# Recognizing a mixed surface: a nanobody against LexA

A protein surface that mixes oily and polar groups poses a problem of compromise. A partner has to cover the hydrocarbon while leaving nearby charges and backbone groups with either water or a substitute for it. The site in this study, on the SOS regulatory protein LexA from Actinomycetes, was such a surface, with largely hydrophobic strands bordered by polar and acidic loops.

Target sequence: MAPSPPAERQQPFLTAEENFEEALTLPASLVGHGDFFTLRVRGDSMIEAAICDGDIVVVRRQPTADNGAIVAAMLDGEATVKVLQVTDGHVRLLPRNPHYPPVDADDATILGLVVSILRRLR

Starting nanobody: QVQLVESGGGLVQAGDSLTLSCAASGRTFSIKAMGWFRQHPGKEREFVASIVLSTSITYYADSVKGRFTISRDDVKNMVYLQMNSLKPEDTAVYYCAASLKNYGVDKPETYAYWGQGTQVTVSS

Predicted structure:
């Protein structure tokens, strides 16, 4: 059940245009400055934060964020989007869906801060 | 319980390259991240680069992105800082540091263990 090596597939990239389905060019006026990459959301653990299955989140690469911020994190070889909680040096990742429990995440790596959400409307 | 020893510092000219090494010994199995910090005369230590060991994810200060590369050798418990295109403003004492935590790896207060520092001087 272990995922593919995430570092190779999860390398942050907001890249020069390759006309690939995952490549996006976003203006600095919309996302601000920094190193960015995108992730596609799977599942509904953040539905109460209005982040839905199929959304693309834009992540500013950074090792820390404020408590209560929505972050992308790597835990157990998988990327996930959750609310960051750091209390007394302990890291937890909080869903925004009451059907999912908080996750103890001292071993997580914070990939960055979610700064924007892109949703294709049909 | 972890000892860190830096090496590779010295005097170089602007535009040169230099590789710093950091050897870790002791209870190294507990180390979750390694970092490089530097201290300019009269200033506080500033973050240079870090690597989270479980994922190999790296972070860099804006001032060194594209010029410096952090890497590691798991077998030898070594961490390296490759410094290319050195500038006089890179002149500083460089410190290797080790963290028992994965979070906050760009902050010096996250790091429990520190080396003695190695001087890098870049002349114009």

All structures came from models, and the effects on binding were predicted from them, not measured. Residues are numbered sequentially along each chain, without an antibody numbering scheme.

In the starting model, the binder's CDR2 loop laid V52, I57 and Y59 against the target around P63, T109 and L111, while CDR3 contributed N102, Y103 and D106. Binder K32 and K65 formed salt bridges with target D107 and D35, respectively. Each candidate was made from, and compared with, the best design so far, called the baseline.

## Y103M

Y103M was predicted to weaken binding. The CDR3 tyrosine had rested against target V86 and V91, whereas the methionine candidate could not be placed with confidence. Methionine is hydrophobic too, which suggested that this patch called for something more, perhaps a broad, rigid ring. Tyrosine stayed.

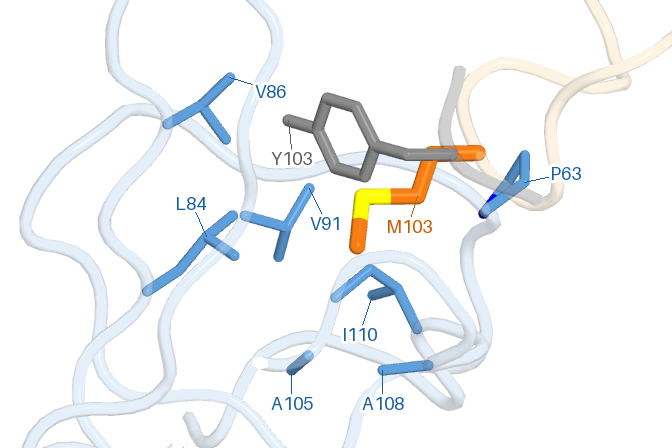
Y103M near target L84, V86, V91 and I110, with the old side chain gray, the new one orange and target residues blue, as in every close-up. Only one of the repeated predictions is pictured each time, with dashes for its possible hydrogen bonds; the description keeps to bonds found in a majority of the models.

## I57L

What I57L did to predicted binding was weaken it. In CDR2, isoleucine had touched target T109 and L111, and its isomer yielded no reliable complex. Leucine branches one carbon farther from the backbone, so the difference probably lay in shape. The swap was dropped.

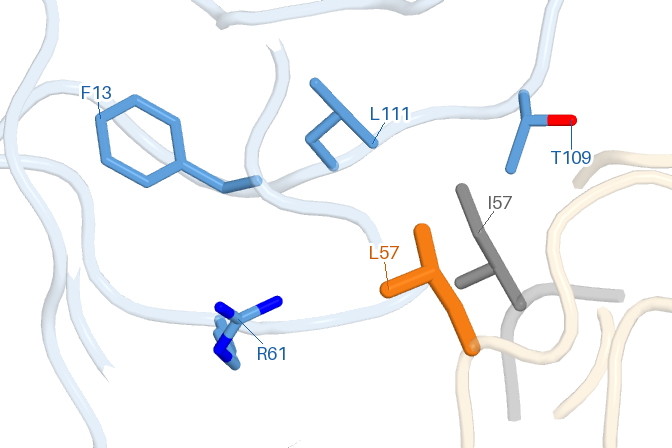
I57L beside target T109 and L111.

## N102L

Following N102L, the binder was predicted to hold the target more strongly. The CDR3 asparagine had hydrogen-bonded to the backbone of target D107, and leucine packed against that residue instead. A hydrogen bond at a protein surface competes with water and may yield little, so covering the spot with hydrocarbon was plausibly the better bargain. L102 entered the baseline.

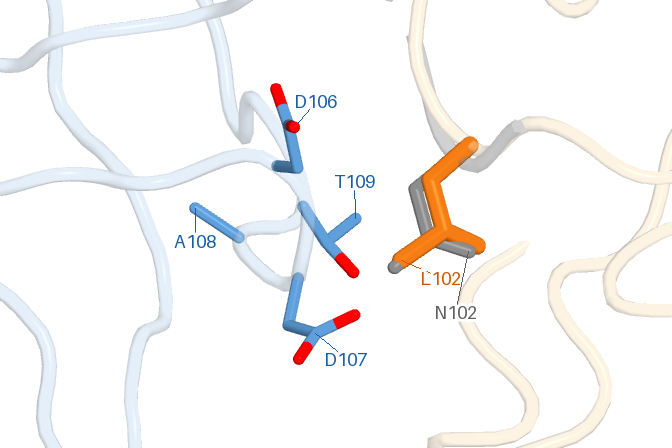
N102L beside target D106, D107, A108 and T109.

## K107N

It seemed that K107N left predicted affinity about where it was. The binder's lysine, in CDR3, had only grazed target T64, and asparagine found no lasting contact. The positive charge apparently mattered little here, and the baseline was unchanged.

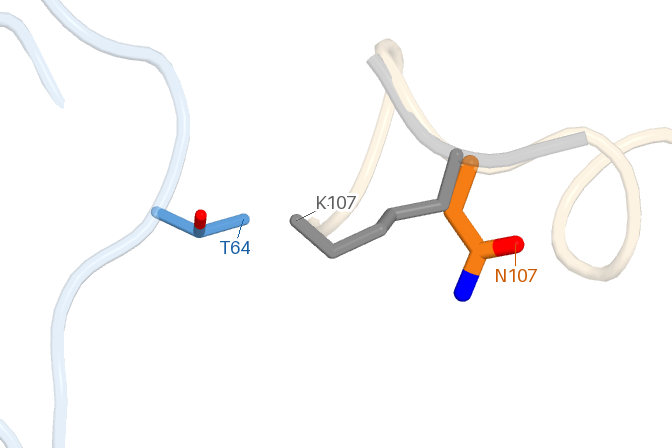
K107N near target T64.

## D106Y

Under the D106Y variant, the modelled interaction was strongly disfavoured. The binder's aspartate had sat against target P63, but with tyrosine no dependable arrangement emerged. Although aromatic rings often pair well with proline, this one may have been too bulky for the space. The candidate was set aside.

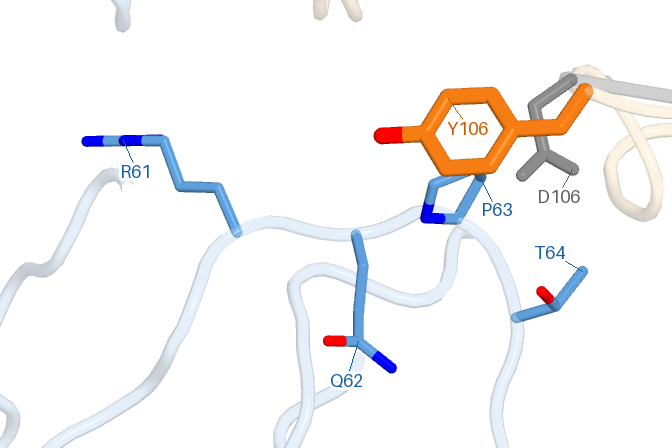
D106Y, laid onto the earlier design's pose, beside target R61, Q62, P63 and T64.

## I57T, T58F and D106V

Together, I57T, T58F and D106V were predicted to weaken binding greatly. Binder I57 had been touching target T109 and binder D106 target P63, while T58 had no steady partner. The new complex was too uncertain to interpret. Threonine brought a hydroxyl to a packing position, phenylalanine added bulk and valine removed a polar group, but no single swap could be blamed. None was kept.

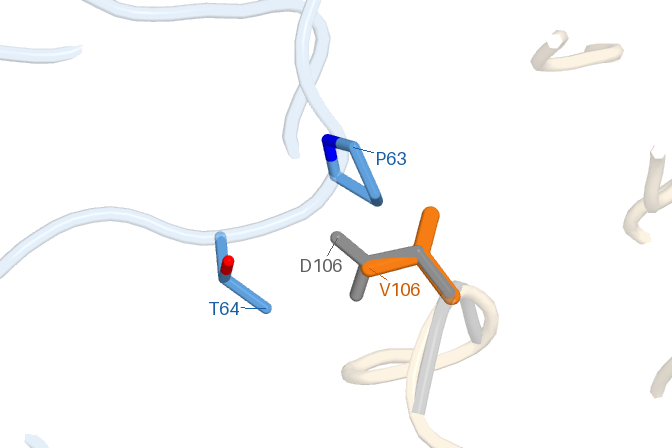
D106V, laid onto the earlier design's pose, beside target P63 and T64.

## Y59W

What Y59W did to predicted binding was strengthen it greatly. The CDR2 tyrosine had packed against target Q62 and P63 and hydrogen-bonded to the backbone of I110. Tryptophan gave up that bond, kept the packing and extended it to R61 and L111. The backbone of binder T58 also gained a hydrogen bond to target R61.

The larger ring system appeared to bridge the target's loop and neighbouring strands, covering enough surface to outweigh the lost bond. W59 joined the baseline.

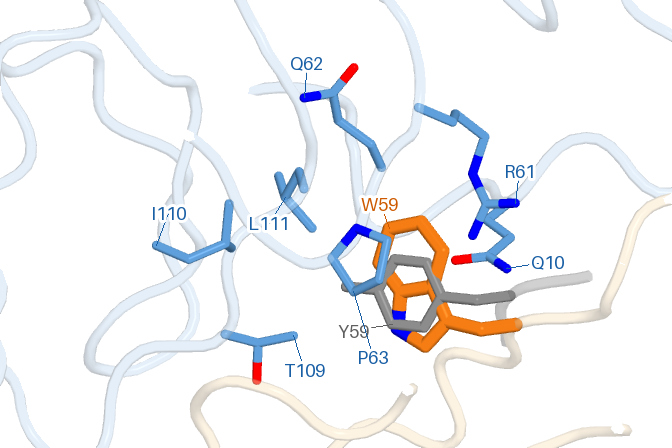
Y59W among target R61, Q62, P63, I110 and L111.

## V52N

Following V52N, the binder was expected to bind more weakly. Valine, in CDR2, by now only brushed target T109, whereas asparagine hydrogen-bonded to it. The new bond may not have repaid the cost of taking water away from the amide. Valine was retained.

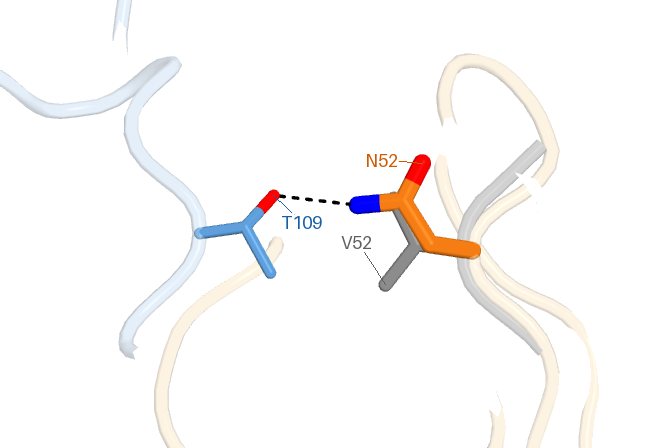
V52N beside target T109.

## W59M

W59M appeared to leave predicted affinity far lower. Tryptophan had spanned target R61, Q62, P63 and L111, and the model could not settle on a placement with methionine. A narrow, flexible chain presumably could not replace the flat face that tyrosine and, more fully, tryptophan had offered. W59 stayed.

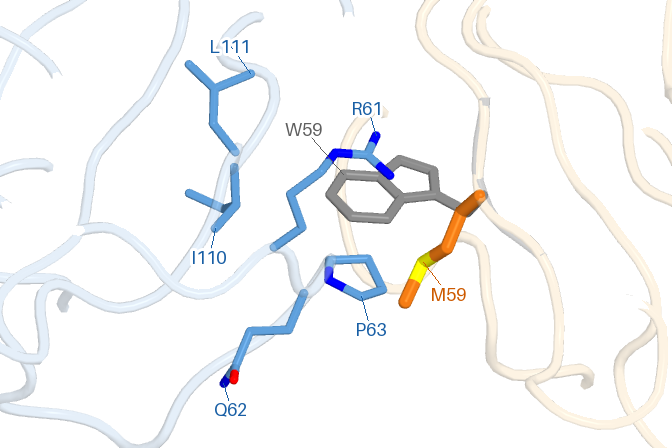
W59M, laid onto the earlier design's pose, among target R61, Q62, P63 and L111.

## V52Y

Under the V52Y variant, the computed interaction was disfavoured. Tyrosine packed against target T109 where valine had made only glancing contact, so the contacts did not explain the loss. Taken with V52N, the result suggested that a small nonpolar residue suited this position, and the baseline kept it.

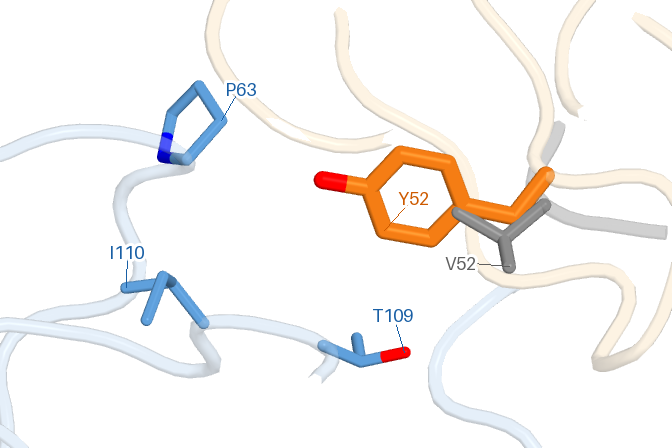
V52Y near target P63, T109 and I110.

## F29S, I57V and D106Q

The combination of F29S, I57V and D106Q was predicted to improve binding. Position 29, in CDR1, had no steady target contact before or after. Valine at 57 preserved the packing on target T109. Glutamine at 106 still lay against target P63 and added a hydrogen bond to T64. Elsewhere, binder V52 settled against target T109, and binder T55 met target M74.

Glutamine is neutral and one carbon longer than aspartate, which could explain its reach to T64, while valine shares isoleucine's branching near the backbone. No swap was tested alone, however, so the gain belonged to the set. All three were carried forward.

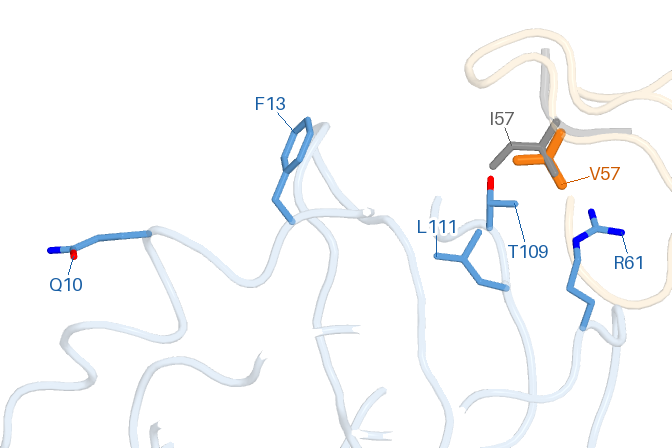
I57V near target R61, T109 and L111.

## Y103N

What Y103N did to predicted binding was weaken it sharply. In this baseline, tyrosine was nestled among target T64, L84, V86, V91 and I110, with a hydrogen bond to the backbone of A65. The asparagine candidate had no trustworthy bound position. A short amide was probably unable to fill so hydrophobic a pocket, and the swap was discarded.

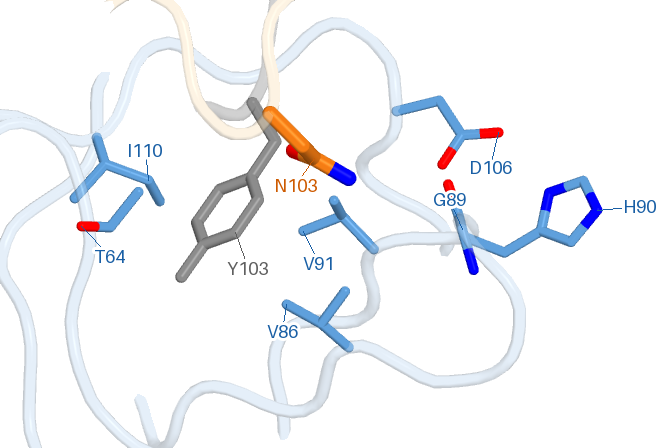
Y103N, laid onto the earlier design's pose, near target T64, V86, V91 and I110.

## S56G

Following S56G, the binder was predicted to bind about as strongly as before. Neither serine nor glycine engaged the target steadily from this CDR2 position, so there was apparently little to lose or gain. Serine remained.

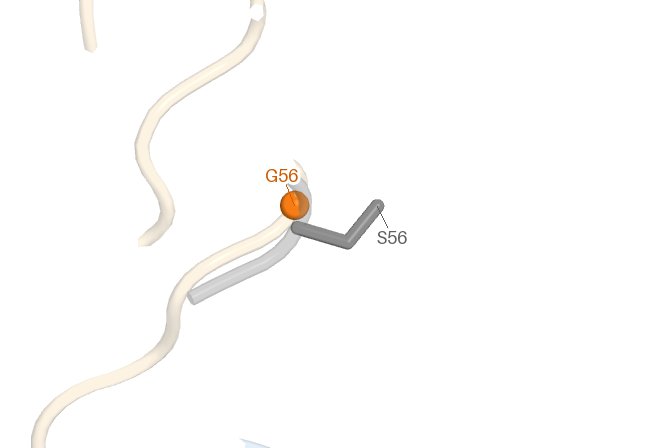
S56G, with no target residue close enough to be drawn.

## V57L, W59M and L102A

It seemed that V57L, W59M and L102A together left predicted affinity much lower. The original residues had packed, respectively, against target T109, the patch around P63, and D107. Without them, no credible complex was obtained. Leucine at 57 and methionine at 59 had each fared poorly alone on earlier baselines, so the result said little about alanine at 102. The baseline stood.

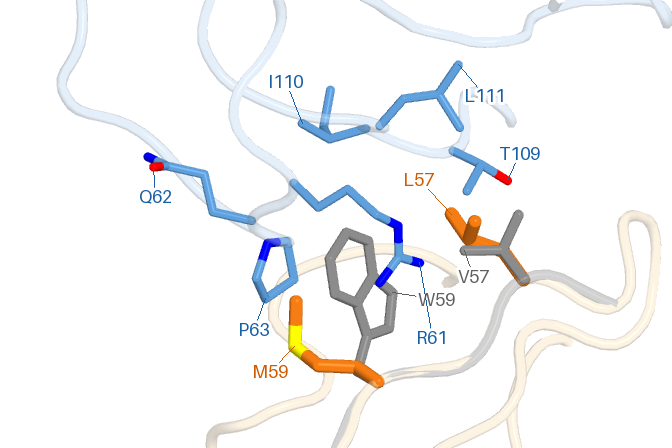
W59M and V57L, laid onto the earlier design's pose, near target R61, P63, T109 and L111.

## T55I

Under the T55I variant, the modelled interaction was essentially unaffected. Threonine, in CDR2, had touched target M74, and isoleucine touched both M74 and T109. The position evidently tolerated either branched side chain, but the extra contact brought no clear benefit and the swap was not adopted.

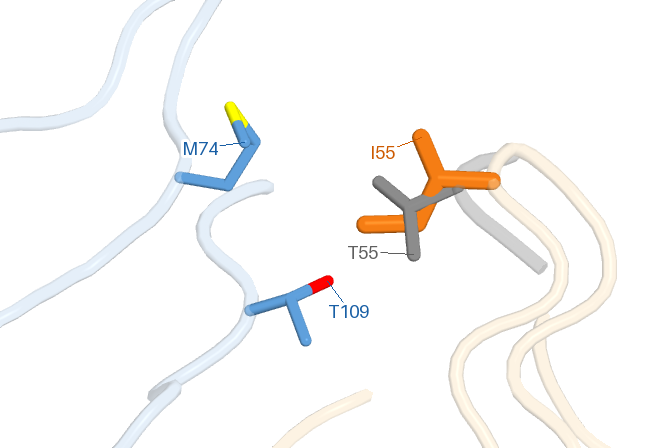
T55I beside target M74 and T109.

## Y103T

Y103T was predicted to weaken binding severely. Tyrosine's packing around target L84, V86, V91 and I110 and its bond to A65 gave way to an unresolved complex. Threonine offered a hydroxyl but neither the ring nor its reach. As with methionine and asparagine, the likely shortfall was a side chain that could both fill the pocket and reach the target's backbone. Tyrosine was kept.

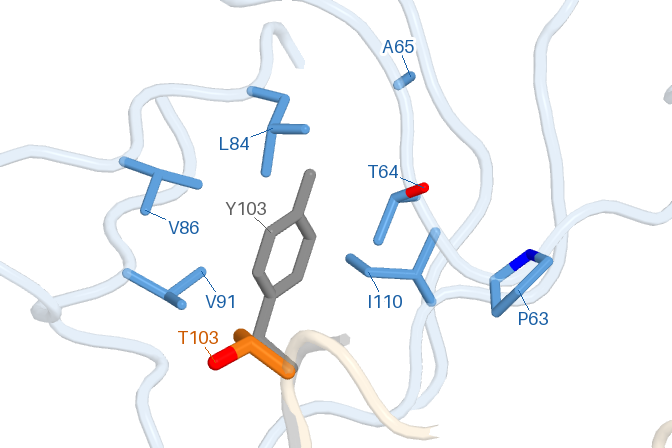
Y103T, laid onto the earlier design's pose, near target A65, L84, V86, V91 and I110.

## The resulting design

The best design overall carried F29S, I57V, Y59W, N102L and D106Q. It was predicted to bind far better than the starting nanobody, and its interface was modelled with confidence.

Final nanobody: QVQLVESGGGLVQAGDSLTLSCAASGRTSSIKAMGWFRQHPGKEREFVASIVLSTSVTWYADSVKGRFTISRDDVKNMVYLQMNSLKPEDTAVYYCAASLKLYGVQKPETYAYWGQGTQVTVSS

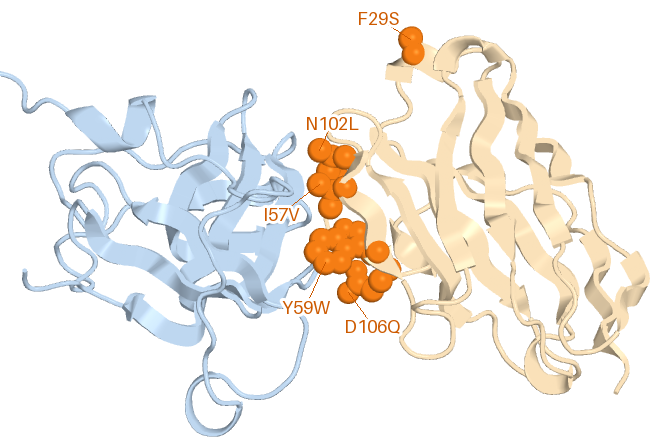
The whole final complex, with the target pale blue, the binder pale orange and the side chains that differ from the start as orange spheres.

## What this target wants from a binder

The predictions favoured two aromatic anchors on the binder: tryptophan at 59, across target R61, Q62, P63 and L111, and tyrosine at 103, in the pocket lined by target L84, V86, V91 and I110. Around them, they favoured valine at 52 and valine or isoleucine at 57, against target T109, and leucine at 102, against target D107. Glutamine at 106 fitted beside target P63 and T64, though its support came from a combined swap. The salt bridges from binder K32 and K65 persisted but were never tested, while binder positions 55, 56 and 107 each tolerated the one alternative tried.

The predictions argued against replacing either anchor with a nonaromatic residue, and against leucine at 57, tyrosine at 106, and asparagine or tyrosine at 52. On this surface, well-fitted packing could outweigh a hydrogen bond, but an added contact did not by itself raise predicted affinity.